# A Nanobody Interface on a DUF4440 Domain: Chemistry of a Mixed Apolar and Polar Surface

## The site and the starting binder

The target is a DUF4440 domain-containing protein from Xanthomonadales, and the binder is a nanobody, a single antibody domain that reaches its partner mainly through three loops, CDR1 to CDR3. The chosen site poses a mixed problem. Strands expose aromatic and aliphatic side chains that water covers poorly, while charged and amide side chains lie close by, and stretches of backbone offer hydrogen-bonding groups of their own. A binder must bury the first without leaving the others unsatisfied. Every gain, loss or absence of change described below is a computational estimate, as are the structures themselves; nothing here is measured.

Target sequence: MTTRAEILELERAFWQAMVDQQPTKAAALLPEKASMVSMYGVHHFSPAEYVAMAEQGTARVTGFSFSDEEVFFPIDDVAILTYKVRQNFEVDGKPQEMICFDSTTWAKRDGKWLAAAHTETPAQQGKPA

Starting binder sequence: EVQLVESGGGLVQPGGSLRLSCAASGSDFVKLKMAWYRQAPGKGRELVAGIDIWGFTTYADSVKGRFTISRDNAKNTLYLQMNSLRPEDTAVYYCAFLVYDIDDNVDYDYWGQGTLVTVSS

Folding the sequences together gives this model.
Amino acid sequence: MTTRAEILELERAFWQAMVDQQPTKAAALLPEKASMVSMYGVHHFSPAEYVAMAEQGTARVTGFSFSDEEVFFPIDDVAILTYKVRQNFEVDGKPQEMICFDSTTWAKRDGKWLAAAHTETPAQQGKPA
Amino acid sequence: EVQLVESGGGLVQPGGSLRLSCAASGSDFVKLKMAWYRQAPGKGRELVAGIDIWGFTTYADSVKGRFTISRDNAKNTLYLQMNSLRPEDTAVYYCAFLVYDIDDNVDYDYWGQGTLVTVSS
């Protein structure tokens, strides 16, 4: 049986693989076609394409902290996770921090949960009063 | 100071291929986002392809499926693989580093001098 805690553990495993600079480990959690929707656009990729993109980047995640986590199962083999993330990362070695609202759709295929779709929206920070 | 030097341009027949390179150098090198632009005679400069800090790519519709942007971070070199070239791809191609400084709220662009690509019979 899959629980809320197990879906959160999978999500954390993906983020930890990014922190550990192990893109092949992160890609092992992806289906043949995965999607990412963010302020950078709409992207579809295979696990191999994900690894290639990660190796091309000049940024790397250095830390993360989840809050406001919610998980629901609209059907048995689909889990939708939503959360707020405080994301620490570096661009060319220079530290940055961003707060985002994220979602991941996990789908079970052949007994294995795979991250089929991820969305990330920057929280509106630093706006003048 | 960042210096960008493009290379790999030249004369090629329709249907041919070229690979452009952009070498980046300098003691205060800042590599946030990199792109290729092109400018045909008498026309404005247009985005051809870009690659962001996470490795996500974008392409102009006119080059999708024919051009591939890539980067070698160890060599500080940006590439543009151009396949199935057409006469309308004739232009000067520019490498650019695109920077937004959030503290100053100002866009910074570093540009190379350009490399000419001519696609003609």

Residues are numbered sequentially along each chain, not by an antibody scheme. In the starting model, CDR2 does most of the work. The binder's Trp54 lies against the target's Tyr40, Ala59, Arg60, Val61 and Phe89, and its Phe56 sits among Met36, His43, Phe45 and Met53 of the target. The backbone of Lys31, in CDR1, hydrogen-bonds to the target's Asp92, and the framework residues Arg71 and Asn73 bond to the backbone around the target's Gln56.

## CDR1 and CDR2 over the strands

The first trial places phenylalanine in place of Leu32, a CDR1 residue that has no steady contact with the target in the starting design. Should this replacement be adopted, the target is predicted to be held about equally tightly, so the starting design remains the best so far. The new ring only grazes the target's Tyr40, and so slight a contact probably adds little.

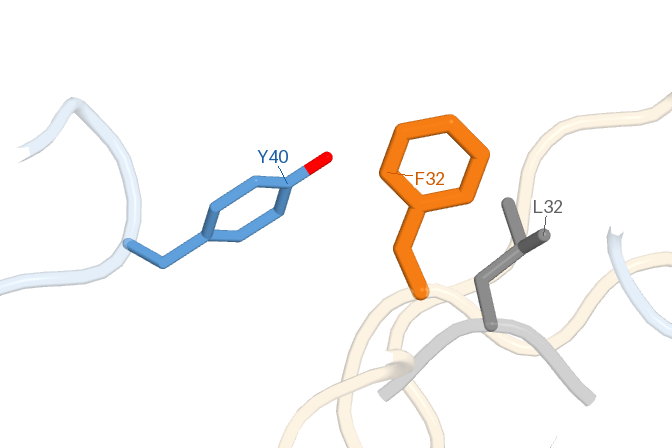
Phenylalanine in place of Leu32, with the old side chain in gray, the new one in orange and the target's Tyr40 in blue; the old binder is laid onto the new pose. Only one of the repeated predictions is pictured each time, with dashes for its possible hydrogen bonds; some don't hold up in repeat predictions, and the text doesn't count them.

The second trial turns to CDR2 and puts glutamine in place of Gly55. This glycine runs close to the target's Met53, Gln56 and Gly57, touching them only lightly. Against the target, the glutamine variant is predicted to perform far worse than the best design so far, and it is set aside. The model no longer settles on a trustworthy arrangement of the complex, so no new contacts can be read from it. Glycine has no side chain, and the likely difficulty is the bulk of glutamine where there is little room.

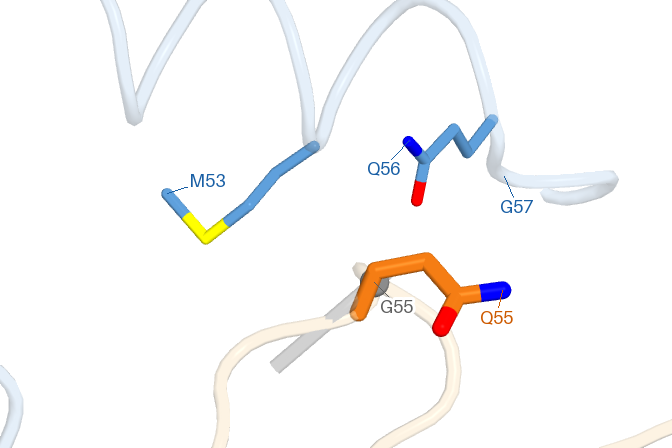
Glutamine in place of Gly55, near the target's Met53, Gln56 and Gly57.

The third trial sets leucine in place of Trp54, the residue that covers the target's Tyr40, Ala59, Arg60, Val61 and Phe89. With leucine in place, predicted binding falls, and the tryptophan is retained. Here too the modelled complex is unreliable and yields no dependable contacts. Leucine is apolar but much smaller, and presumably cannot cover the same surface.

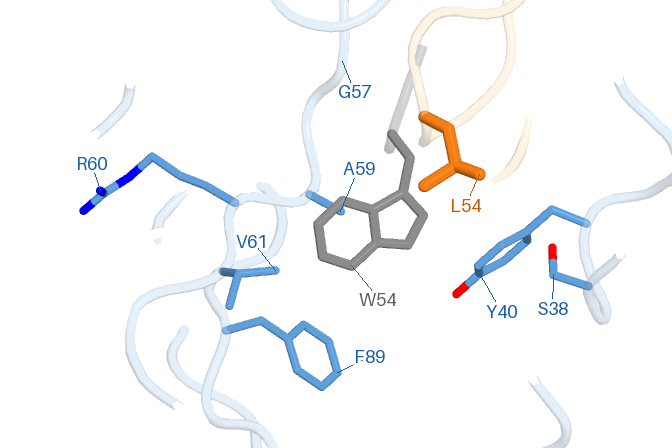
Leucine in place of Trp54, with the target's Ser38, Tyr40, Gly57, Ala59, Arg60, Val61 and Phe89.

The fourth trial tests phenylalanine in place of the same Trp54, preserving an aromatic ring but a smaller one. The phenylalanine form of the binder is predicted to grip the target far less tightly, and Trp54 stays. Once more no reliable arrangement emerges. Taken with the leucine result, this suggests that neither apolar character nor aromaticity is enough without tryptophan's size. Why phenylalanine should fare worse than leucine, the contacts do not explain.

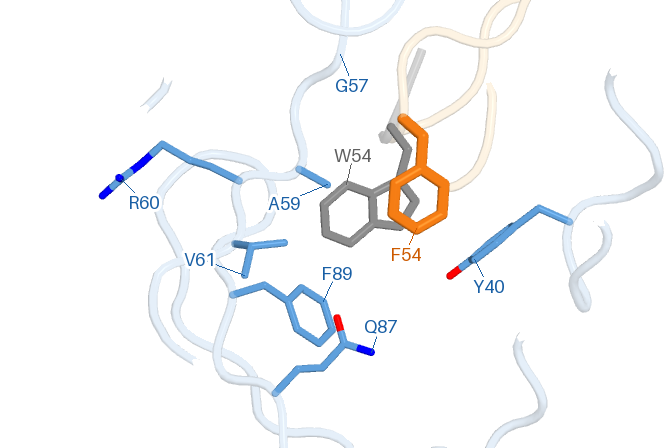
Phenylalanine in place of Trp54, with the target's Tyr40, Gly57, Ala59, Arg60, Val61, Gln87 and Phe89.

The fifth trial exchanges one branched aliphatic residue for another: leucine in place of Ile51, which rests against the target's Gln56. Leucine at this point in the binding region is predicted to have a roughly neutral influence on binding to the target, and the best design so far is unchanged. The contact with Gln56 thins, while the side chain of the binder's Arg71 gains a hydrogen bond to the backbone of the target's Gly57. The two residues are equal in size and similarly apolar, which probably accounts for the small effect.

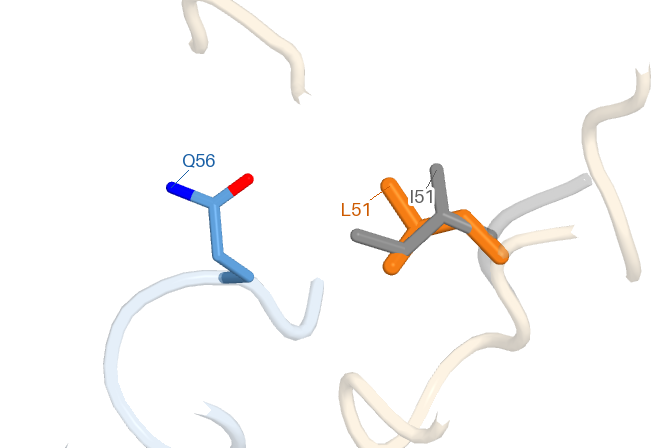
Leucine in place of Ile51, beside the target's Gln56.

The sixth trial introduces methionine in place of Ile53, at the centre of CDR2. The isoleucine lies against the target's Ala59 and Val91, and its backbone pairs with the backbone of Thr58 and Ala59. Relative to the best design so far, methionine makes the binder a better predicted binder of the target, and this replacement is carried forward. The backbone pairing persists, and the side chain now also reaches the target's Tyr40 and Phe89. Elsewhere, the backbone of the binder's Thr57 bonds to the target's His43, and Asn73 gains contact with Thr58 and a hydrogen bond to Asp92, while Arg71 loses a backbone hydrogen bond to Gln56. The likely reason for the gain is that methionine's longer, flexible apolar chain covers more of the apolar surface.

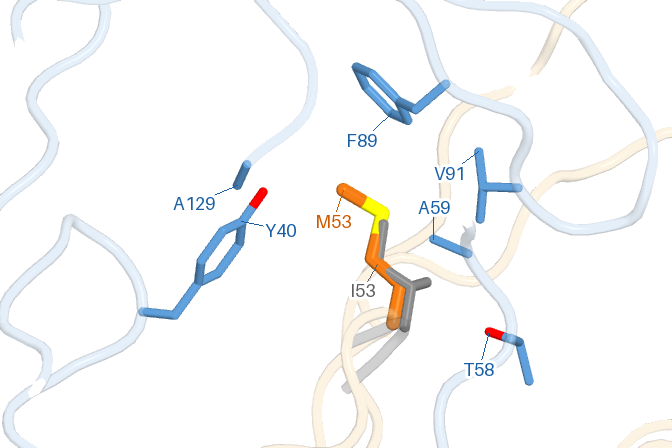
Methionine in place of Ile53, with the target's Tyr40, Thr58, Ala59, Phe89, Val91 and Ala129.

## CDR3 and the centre of CDR2

The seventh trial moves to CDR3, with arginine in place of Tyr100. The tyrosine meets the target only in passing, at Gln96. Should arginine be adopted, the target is predicted to be held far more tightly, and the best design so far now carries both Met53 and Arg100. The arginine forms a hydrogen bond to Gln96. In CDR1, the binder's Val30 comes to rest on the target's Asp92, and Lys33 settles against Tyr40 and bonds through its side chain to that residue's backbone. A charged side chain rich in hydrogen-bonding groups plausibly suits this polar edge better than a phenol, although the CDR1 contacts may contribute as well.

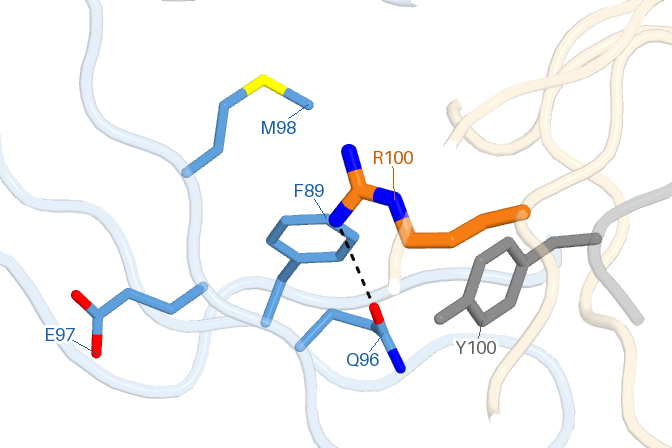
Arginine in place of Tyr100, with the target's Phe89, Gln96, Glu97 and Met98.

The eighth trial returns to the centre of CDR2 and places phenylalanine in place of Met53. The methionine touches the target's Tyr40, Ala59, Phe89 and Val91, pairs through its backbone with Thr58 and Ala59, and makes a further backbone hydrogen bond to Thr58. Against the target, the phenylalanine variant is predicted to perform far worse than the best design so far, and Met53 stays. The ring meets the same four target residues and keeps the backbone pairing, but the further bond to Thr58 is gone. Val30 leaves Asp92, and both Lys33 and Trp54 lose their packing against Tyr40. A stiffer, bulkier side chain may disturb its neighbours, though the contacts lost seem modest for so large a predicted drop.

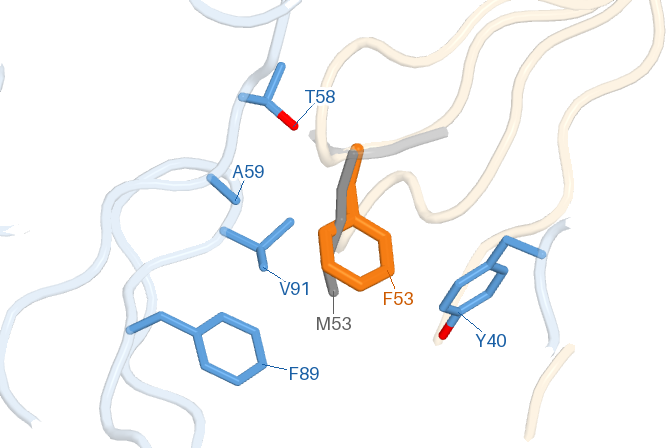
Phenylalanine in place of Met53, with the target's Tyr40, Thr58, Ala59, Phe89 and Val91.

The ninth trial puts glutamate in place of Asp109, near the end of CDR3, where the aspartate only brushes the target's Ala129. With glutamate in place, predicted binding stays about level, and the aspartate is kept. Even the faint contact with Ala129 disappears. The charge is unchanged and little contact was at stake, which fits the neutral estimate.

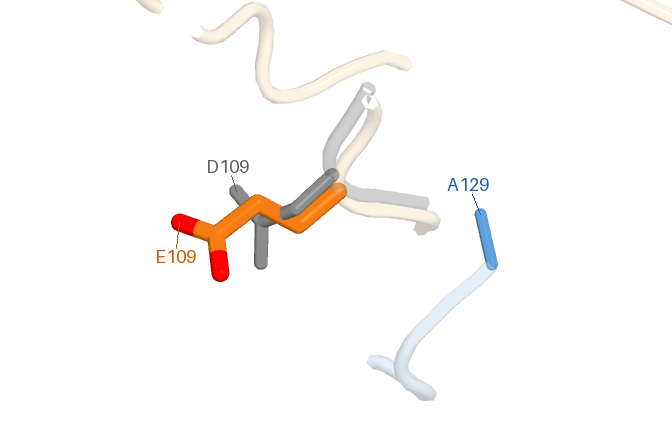
Glutamate in place of Asp109, near the target's Ala129.

## The CDR1 face and the end of CDR3

The tenth trial repeats an earlier replacement, phenylalanine in place of Leu32, but in a binder that now contains Met53 and Arg100. Here the leucine lightly touches the target's Tyr40. The phenylalanine form of the binder is predicted to grip the target more tightly, and it becomes the best design so far. The ring now lies against Tyr40, Phe89 and Met98 of the target, while the backbone of Gly55 loses a hydrogen bond to Gln56. An aromatic side chain probably suits this apolar and aromatic patch. In the first trial the same ring scarcely reached the target, so its value appears to depend on the surrounding interface.

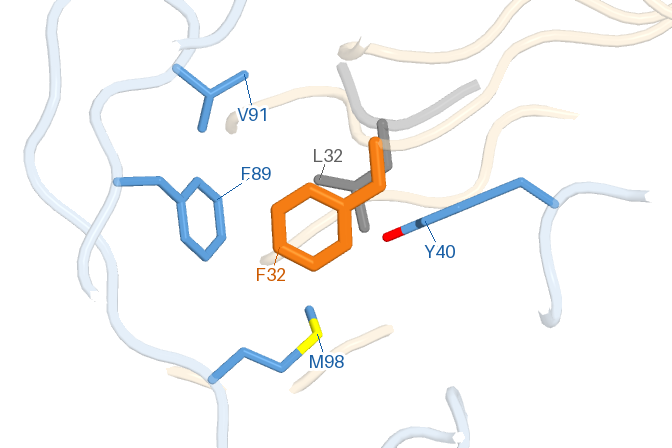
Phenylalanine in place of Leu32 in the later design, with the target's Tyr40, Phe89, Val91 and Met98.

The eleventh trial sets tyrosine in place of Lys33, which lies against the target's Tyr40 and bonds through its side chain to that residue's backbone. Tyrosine here is predicted to have a largely neutral influence on binding to the target, and Lys33 remains. The new ring still covers Tyr40 but lacks the hydrogen bond, and the binder's Met53 and Trp54 lose their own packing against Tyr40. Aromatic contact may compensate for what is lost.

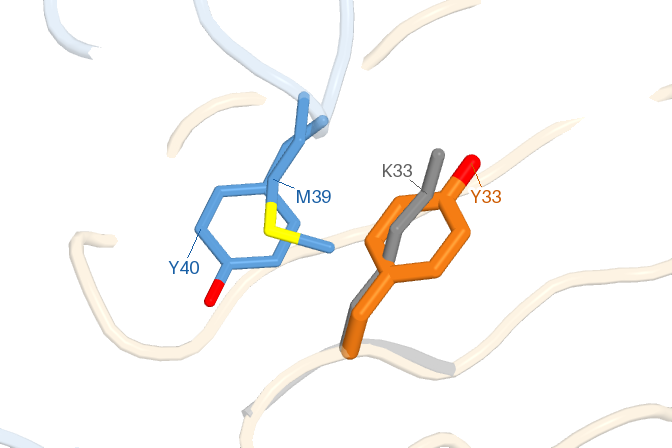
Tyrosine in place of Lys33, with the target's Met39 and Tyr40.

The twelfth trial replaces a charge with an apolar group: leucine in place of Asp109. In the current best design this residue pairs through its backbone with the backbone of the target's Lys127 and Ala129. Relative to that design, leucine makes the binder a roughly equivalent predicted binder of the target, and Asp109 stays. The backbone pairing is unaltered. Since every residue carries the same backbone groups, the nature of this side chain probably matters little.

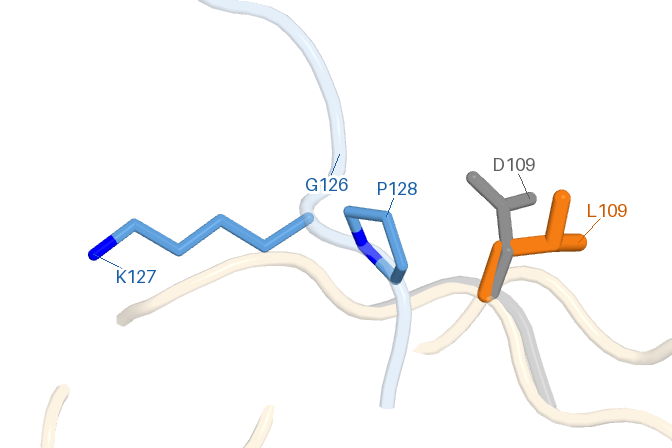
Leucine in place of Asp109, with the target's Gly126, Lys127 and Pro128.

The thirteenth trial tries glutamate in place of Asp109, now with the backbone pairing to Lys127 and Ala129 present. Should it be adopted, the target is predicted to be held about equally tightly, and the best design so far does not change. The same pairing appears again, consistent with a position that works through its backbone.

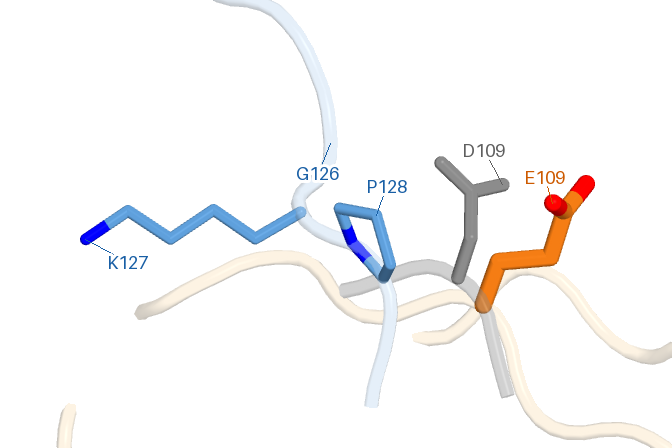
Glutamate in place of Asp109 in the later design, with the target's Gly126, Lys127 and Pro128.

## The edge of CDR2

The fourteenth trial places glutamate in place of Asp52, which rests against the target's Tyr40. Against the target, the glutamate variant is predicted to perform about on par with the best design so far, which stands. Glutamate keeps the contact with Tyr40, although the binder's Met53 loses its own. The retained charge and the small change in length probably explain the mild effect.

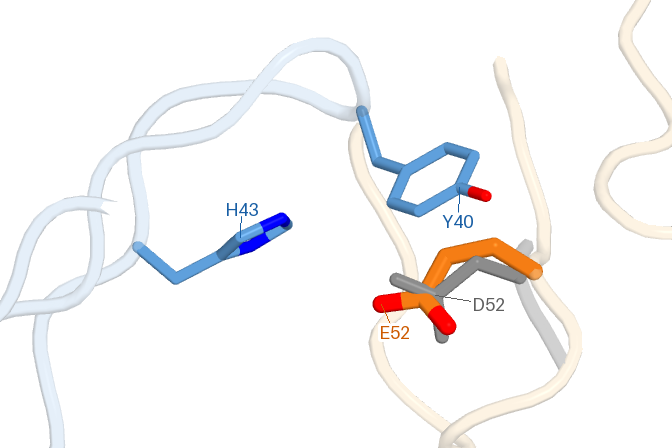
Glutamate in place of Asp52, with the target's Tyr40 and His43.

The fifteenth trial puts isoleucine in place of Gly55, which still touches the target's Met53, Gln56 and Gly57 only lightly. With isoleucine in place, predicted binding falls, and the glycine is kept. The new side chain does gain firm contact with all three target residues. Yet Phe32 and Met53 of the binder lose their packing against Tyr40, and Lys33 loses its hydrogen bond to that residue's backbone. Added bulk at this point seems to cost more elsewhere than it earns locally.

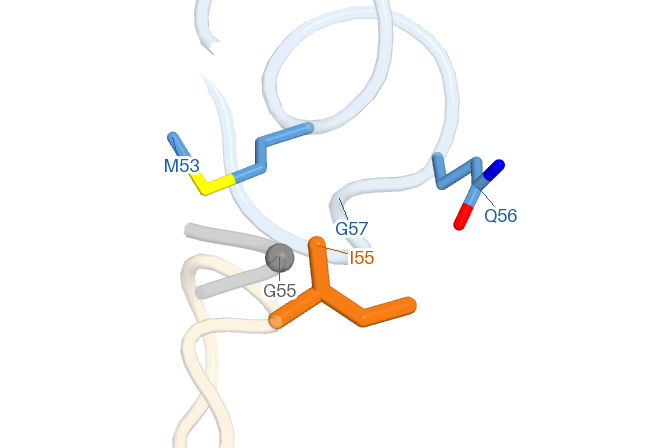
Isoleucine in place of Gly55, with the target's Met53, Gln56 and Gly57.

## The complete binder

The best design overall is the one reached in the tenth trial. It differs from the starting binder by Phe32, Met53 and Arg100, and is predicted to bind far better than that binder does.

Final binder sequence: EVQLVESGGGLVQPGGSLRLSCAASGSDFVKFKMAWYRQAPGKGRELVAGIDMWGFTTYADSVKGRFTISRDNAKNTLYLQMNSLRPEDTAVYYCAFLVRDIDDNVDYDYWGQGTLVTVSS

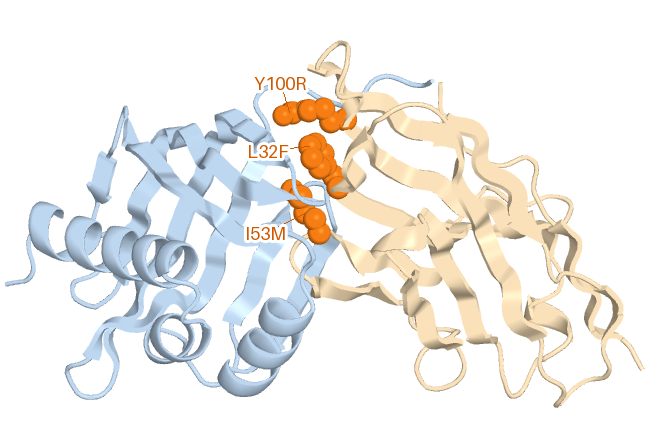
The whole final complex, with the target in pale blue, the binder in pale orange and the side chains that differ from the start as orange spheres.

## What this target asks of a binder

The predictions favor a broad apolar cover over the target's Tyr40, Ala59, Val61, Phe89 and Val91. Trp54 is its anchor, and both smaller apolar replacements are predicted to weaken binding. At position 53 a long, flexible methionine is favored over isoleucine and, by a wide margin, over phenylalanine, even though the ring reaches the same residues. At position 32 an aromatic ring is favored once Met53 and Arg100 are present; in the starting design it makes little difference, and which of the two matters for this is not resolved.

The polar edge calls for different chemistry. At position 100, arginine hydrogen-bonds to Gln96 and, in the final model, to the backbone of Glu97. It is strongly favored over tyrosine, though no other residue is tried there. In the same model, Lys31 forms a salt bridge with Asp92, a plausible pairing of opposite charges that no trial tests.

Position 55 is best left as glycine, since both a polar and an apolar side chain are predicted to weaken binding there. Positions 33, 51 and 52 tolerate the single replacement tried at each. Position 109 accepts aspartate, glutamate or leucine, apparently because its backbone does the work. What the predictions advise against is therefore trimming Trp54, stiffening position 53 with a ring, and adding bulk at Gly55, even where the added bulk brings new contacts of its own.